# Antibody Fv design against a Spiroplasma Asp23/Gls24 family protein

Target, an Asp23/Gls24 family envelope stress response protein from an unclassified Spiroplasma (possibly a single domain): MYLNVKQSEKGSINIAEGVVAGILKEQINRFILKSVKDFDIRVFISSDRSIYITINMFLSKTEDAITLSESAIIASVNKSVKTLTNLTPKNVAFAYIKK

Starting Fv: VH: EVQLQQSGPELVKPGASVKMSCKASGYSLTDYLMHWVKQKPGQGLEWIGYINANVGITKYNEKFKGKATLTSDKSSSTAYMELSSLTSEDSAVYYCARFMSLAYWGQGTLVTVSA VL: DIVMTQSPATLSVTPGDRVSLSCRASQSVGYYFHWYRQKSHESPRLLIKYGVVLASGIPSRFSGSGSGSDFTLSINSVEPEDVGVYYCQNSYRNIYTFGSGTKLEIK

Predicted starting complex, target first:
């Protein structure tokens, strides 16, 4: 499935970032372990069309062990972004945040 | 061919509990969140919560905390919802559903609470 | 809690008409916004995901627009099979809320 972005002046890039973030969140929900209470995904597409992805994992303060397959998540993200945009992300970064 | 097959209708008395099932076939229950949705006759849709069968986590709409309990059994590929302390406000059709990428809904379980 | 307000409550149209259904969220939900249709005696069916993405198997006469807090579902040329109740849904921060519905009727 390709993302069809209709050009208006500056709004189309922001629409693509948000839609891609939503689809990626759907794709990785199943990898989220007990220690992760919630997560979000931020997608940034730079002016040179480089794609940067940050995955914020919000941890339970009662869970200290993190057993998360980052490689499985990265593989899923790379596949999804390639399908949607025909590009591979320059970076997929993880942030682990206790709340 | 993904299917969500729900248990049959229930007629129950006020104050009782009921446990209904949703059997998933055509995919692994651990691959997607299983949601539950309430619909009173002639009314709209109300989200109850979900279970993440892969990691054993539930999330509830605040309105249904204490009313609904979501569980699953991976070996039978079945999700369950138990409703406790039933009142006439609980008379509804209850759906299990898989949202988003390829959305699928069960056929619904009718619960009628009658004195 | 995010309240989803749909309008109109009921819409009566003639086949071939172009129609638009409105949904407003009480706060911004970004692109975490979806449209469903429920035909009589059936389970709901996803039409539009993430505000603008047509779901698999849905005819191209359906489209979605908007983001943030104001969303529109459009049907370019209504067909008799489009009768049903249309619900918007947000999924912001893994909390799911449905609108009250718009009933679409054919004259």

The site comprised a helical stretch from N14 to F31, the following loop (I32, L33, K34), and strand residues D38 and F39. Antibody residues carry H: or L: for the heavy or light chain and are numbered sequentially along each. Target residues have no prefix.

Initially, L:Y31, L:Y32 and L:Y50 covered the helix between I15 and I23, and H:M100 lay against E26. H:D31 and H:N54 engaged R30, while H:V55 and H:V57's starting counterpart, H:I57, rested on L33 and K34.

All structures and binding effects here were predicted by computer, not measured. Each mutant was built from and compared with the reference, the best design up to that point.

## H:V55T/L:G51A

H:V55T/L:G51A ranked far lower than the starting design. H:V55 in CDR-H2 had rested against L33, whereas L:G51 in CDR-L2 had no consistent target contact. The mutant could not be placed reliably on the target, leaving no contacts to explain the drop.

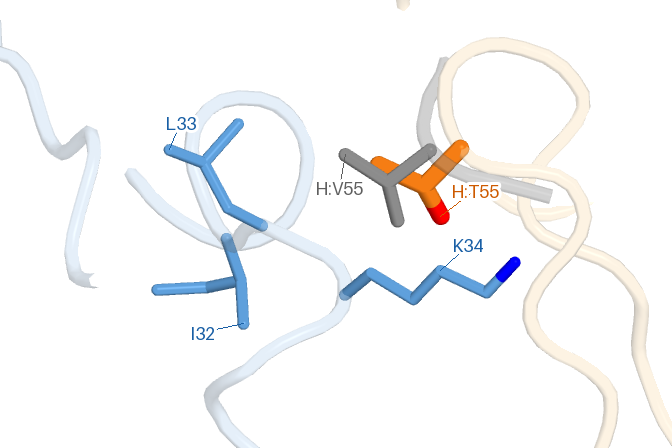
H:V55T laid onto the earlier pose near I32, L33 and K34, with the old side chain gray, the new one orange and the target blue. Only one of the repeated predictions is pictured each time, with dashes for its possible hydrogen bonds; some don't hold up in repeat predictions, and the text doesn't count them.

## L:R93F

L:R93F also ranked far lower. The CDR-L3 arginine had only grazed K25 and D38, and the phenylalanine mutant had no reliable pose. Losing a positive charge near the acidic D38 may have mattered.

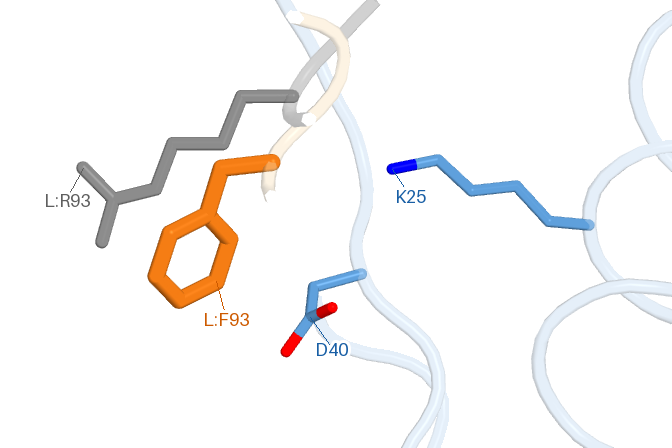
L:R93F with target K25 and D40.

## H:I57V/H:F99S

H:I57V/H:F99S ranked far higher and became the reference. In CDR-H2, the shorter valine kept the K34 contact and added L33. In CDR-H3, the phenylalanine had made no consistent contact, while serine brushed E26. H:N52 also gained a hydrogen bond to the R30 backbone. Less bulk may have let the loops settle better, but neither mutation was tested alone.

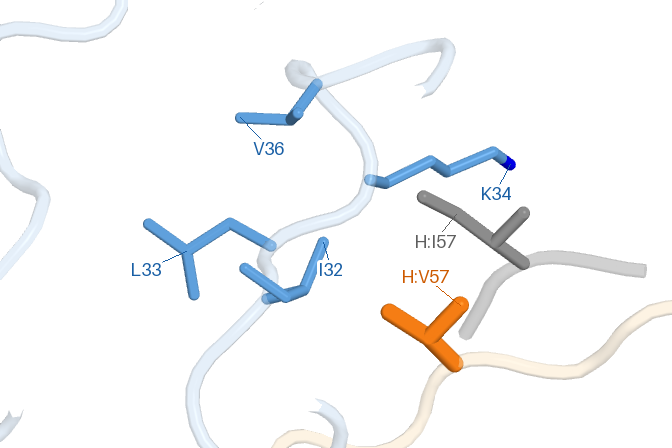
H:I57V with target I32, L33, K34 and V36.

## H:V55T

H:V55T alone ranked about level with the reference and was not kept. Threonine resembles valine in shape but carries a hydroxyl. It retained L33, leaned against I32 and hydrogen-bonded to the I32 backbone. The cost of partly burying a polar group may have offset the new bond.

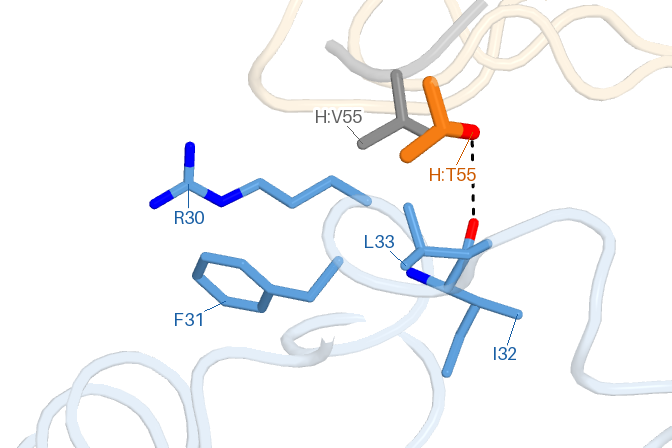
H:V55T with target R30, F31, I32 and L33.

## H:S101N/L:Y32S

H:S101N/L:Y32S fell far down the ranking. H:S101 in CDR-H3 had hydrogen-bonded to E26 through both backbone and side chain, and L:Y32 in CDR-L1 had covered G22 and K25. Neither replacement held a contact, and H:V57 lost L33. Asparagine may have fitted the E26 site poorly, and serine was probably too short to replace a ring.

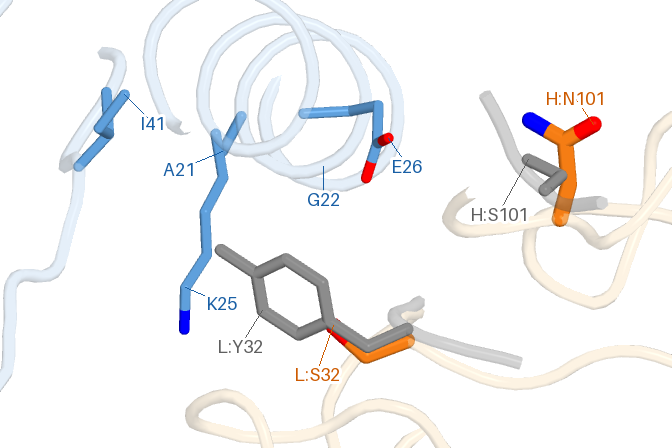
L:Y32S and H:S101N with target A21, G22, K25, E26 and I41.

## H:L102F

H:L102F ranked higher and was carried forward. Neither side chain at this CDR-H3 position made a consistent target contact. Elsewhere, H:M100 gained K25 and L:Y50 gained a hydrogen bond to the G22 backbone, although H:V57 lost L33. The benefit was presumably indirect, perhaps through firmer support of the loop.

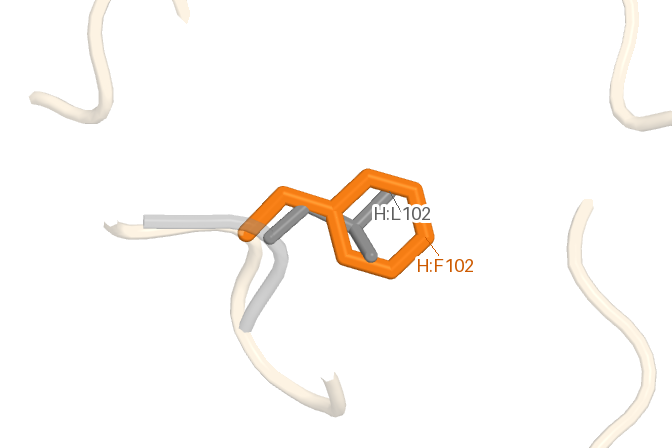
H:L102F, with no target residue close enough to draw.

## H:L33F/L:L54S

With H:L33F/L:L54S the design ranked lower, so the reference stood. The CDR-H1 phenylalanine met N29 as leucine had, and CDR-L2 position 54 made no consistent contact either way. H:N52 traded its hydrogen bond to the N29 backbone for one to the I32 backbone, and H:N54 stopped resting against R30. The larger ring may have nudged CDR-H2, though L:L54S could also have contributed.

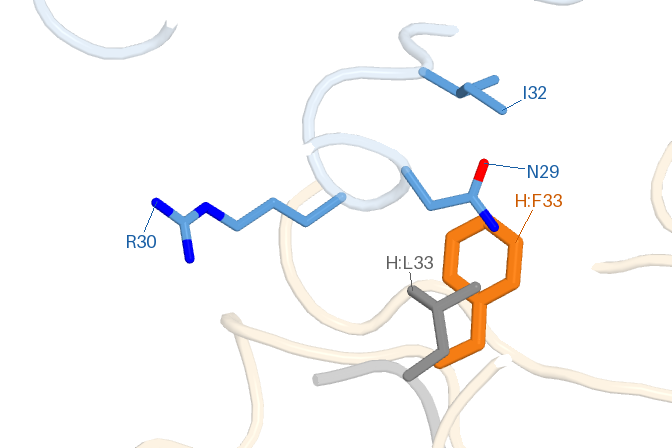
H:L33F with target N29, R30 and I32.

## H:V55T/L:G51A

On the current background, H:V55T/L:G51A ranked higher and became the reference. Threonine again added contact with I32 and a bond to its backbone, while L:A51 had no consistent contact. H:Y32 now met E26, and H:V57 regained L33. This pair had ranked far lower in the starting design, so its effect depended on the surrounding sequence. Because H:L102F had arrived since H:V55T was tried alone, the gain could not be assigned to L:G51A.

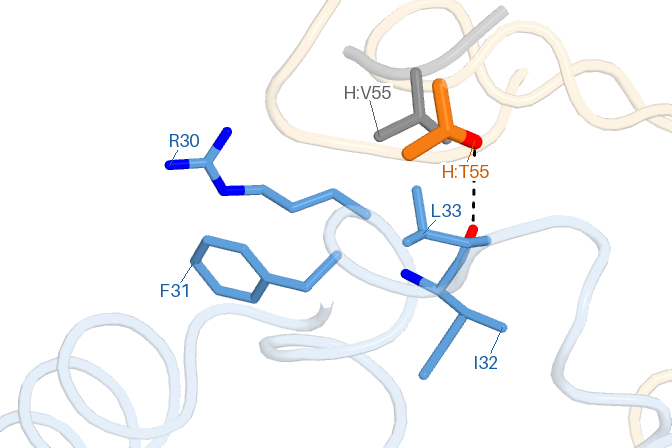
H:V55T with target R30, F31, I32 and L33.

## H:N54K/L:N94W

H:N54K/L:N94W ranked far below the reference. The CDR-H2 lysine kept the bond to the R30 backbone but no longer lay against that residue. In CDR-L3, tryptophan exchanged a hydrogen bond to N29 for packing against K25, N29 and F39. H:N52 lost its bonds to the N29 and R30 backbone, and H:Y32 lost E26. Added bulk, or a positive charge beside R30, may have disturbed this polar network.

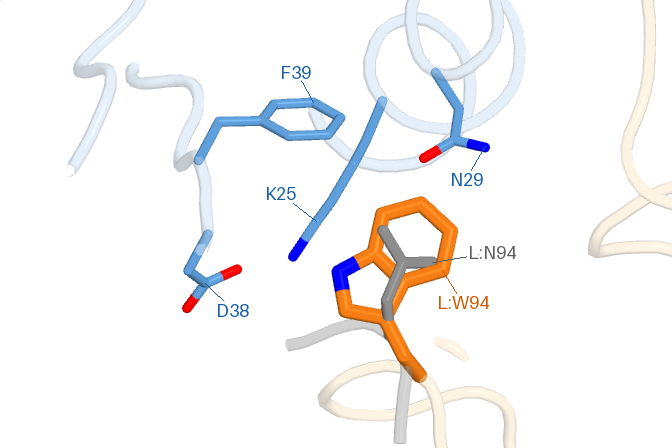
L:N94W with target K25, N29, D38 and F39.

## H:T30I/H:N52R

The ranking was far lower for H:T30I/H:N52R too. CDR-H1 position 30 only skimmed R30 before and after. H:N52 had bonded to the N29 and R30 backbone and rested on R30. Arginine bonded to N29 and touched I32 but gave up R30, while H:T55 lost its hold on I32. A long, positive side chain probably suited this spot less than a compact amide, though it was not tested alone.

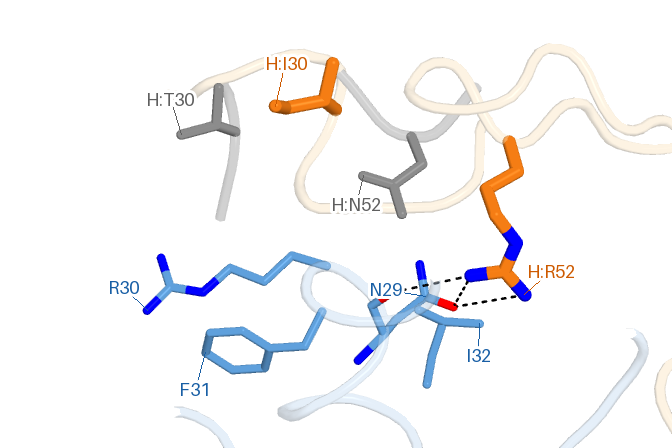
H:N52R and H:T30I with target N29, R30, F31 and I32.

## L:R93Y

L:R93Y ranked far lower. By now L:R93 lay against D38 and formed a salt bridge with it, whereas tyrosine only grazed K25 and D38. H:Y32 lost E26, and a new contact between L:V53 and M1 did not compensate. Together with L:R93F, this suggested that a neutral ring could not replace the flexible, charged arginine.

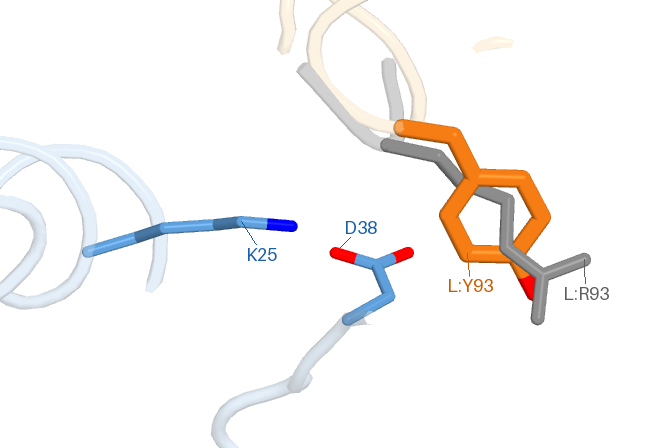
L:R93Y with target K25 and D38.

## H:L33I/L:Y32T

H:L33I/L:Y32T landed far lower in the ranking. Isoleucine preserved the N29 contact, but threonine lost the tyrosine's contacts with G22 and K25. H:M100 swapped K25 for Q27, H:Y32 lost E26, and H:T55 no longer rested against I32. As with serine, a short side chain at L:32 apparently left the helix uncovered, although H:L33I may have shared responsibility.

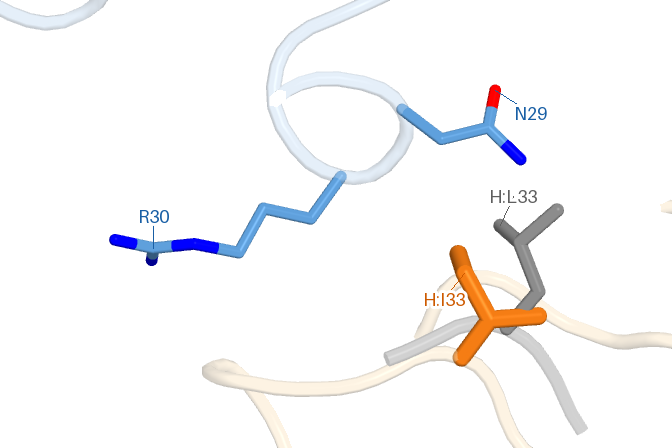
H:L33I with target N29 and R30.

## L:Y96W

On its own, L:Y96W ranked far lower. The CDR-L3 tyrosine had only brushed N29, and tryptophan made no consistent contact. H:N52 lost R30, and H:S101 lost its backbone bond to E26. The larger ring may have displaced the neighbouring heavy-chain loops.

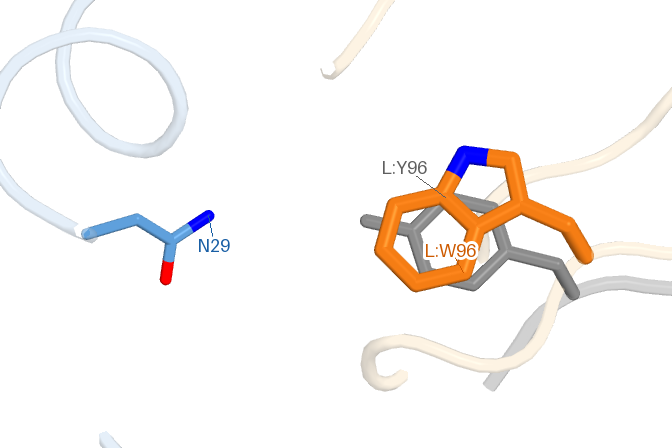
L:Y96W with target N29.

## H:S99G/L:Y32F

H:S99G/L:Y32F ranked far below the reference. H:S99 had lightly touched E26 and N29, and glycine retained only E26. Phenylalanine still covered G22 but lost K25. The bond from H:N52 to the R30 backbone also disappeared, as did the contacts of H:V57 with L33 and L:V53 with V19. Each mutation removed a hydroxyl, and glycine may also have loosened CDR-H3.

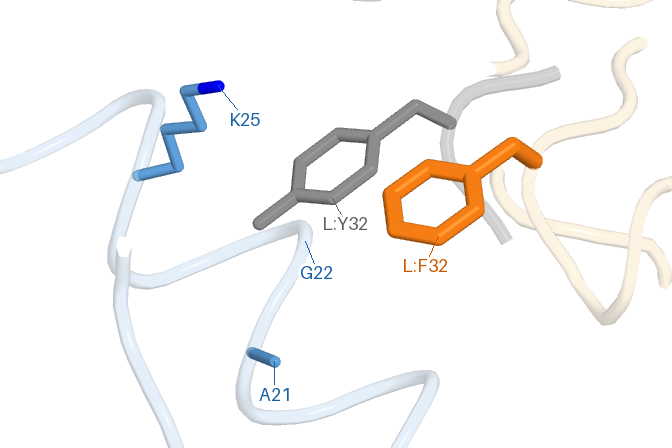
L:Y32F with target A21, G22 and K25.

## H:S101N/L:Y31H

H:S101N/L:Y31H ranked far lower. H:S101 had bonded to E26, and L:Y31 in CDR-L1 had covered I15 and G18. No dependable pose emerged, so the contacts offered no explanation. Both mutants containing H:S101N had now dropped sharply, consistent with a preference for serine there.

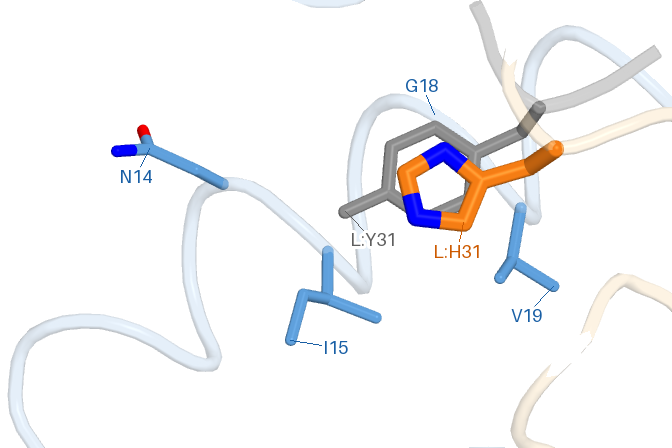
L:Y31H with target N14, I15, G18 and V19.

## H:T55V/L:Y31H

For H:T55V/L:Y31H, the ranking was again far lower. Valine kept L33 but lost I32 and the bond to its backbone. Histidine retained I15 and G18 and added V19, yet H:Y32 lost E26, H:N54 stopped resting against R30, and H:V57 lost L33. The smaller, more polar ring may have suited this nonpolar patch less well, but the reversion prevented a clean attribution.

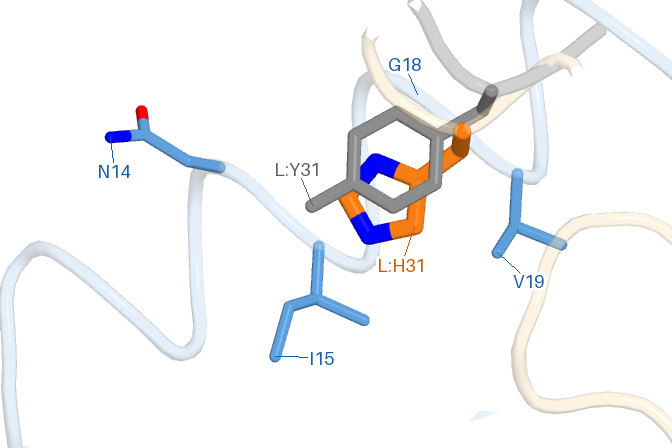
L:Y31H with target N14, I15, G18 and V19.

## Final design

The best design carried H:V55T/H:I57V/H:F99S/H:L102F/L:G51A. It ranked far higher than the start and had a confidently predicted interface.

Final Fv: VH: EVQLQQSGPELVKPGASVKMSCKASGYSLTDYLMHWVKQKPGQGLEWIGYINANTGVTKYNEKFKGKATLTSDKSSSTAYMELSSLTSEDSAVYYCARSMSFAYWGQGTLVTVSA VL: DIVMTQSPATLSVTPGDRVSLSCRASQSVGYYFHWYRQKSHESPRLLIKYAVVLASGIPSRFSGSGSGSDFTLSINSVEPEDVGVYYCQNSYRNIYTFGSGTKLEIK

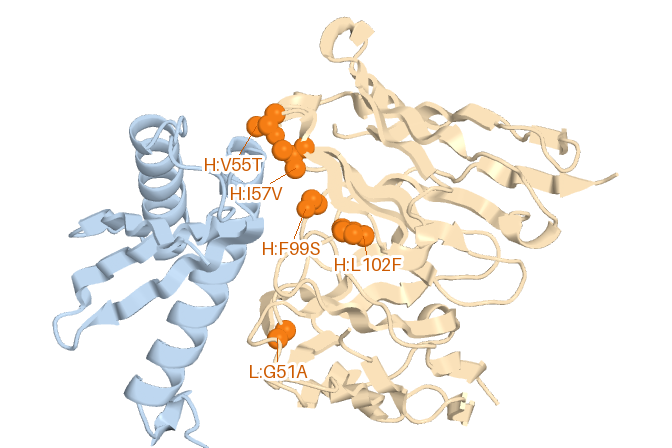
The final complex, with the target pale blue, the binder pale orange and side chains that differ from the start as orange spheres.

## What the predictions favored

Along the helix from I15 to K25, the predictions favored tyrosines at L:31, L:32 and L:50, whose rings could lie close over G18 and G22. At E26 they favored a small hydrogen-bond donor at H:S101, supported by H:M100, H:Y32 and L:Y50.

Around N29 and R30, compact amides at H:N52, H:N54 and L:N94 supplied hydrogen bonds, with H:L33 resting on N29. Opposite charges paired H:D31 with R30 and L:R93 with D38. The I32–K34 loop suited small branched residues, H:T55 and H:V57. Behind the main contacts, the predictions favored H:F102 and, within paired changes, H:S99 and L:A51.

The clearest changes to avoid, each tested alone, were neutral aromatics at L:93 and tryptophan at L:96. Replacing L:Y31 or L:Y32, or enlarging H:S101 or the asparagines, was also disfavored, though always alongside another mutation. New contacts did not guarantee better predicted binding, particularly when existing hydrogen bonds to the N29–I32 backbone were lost.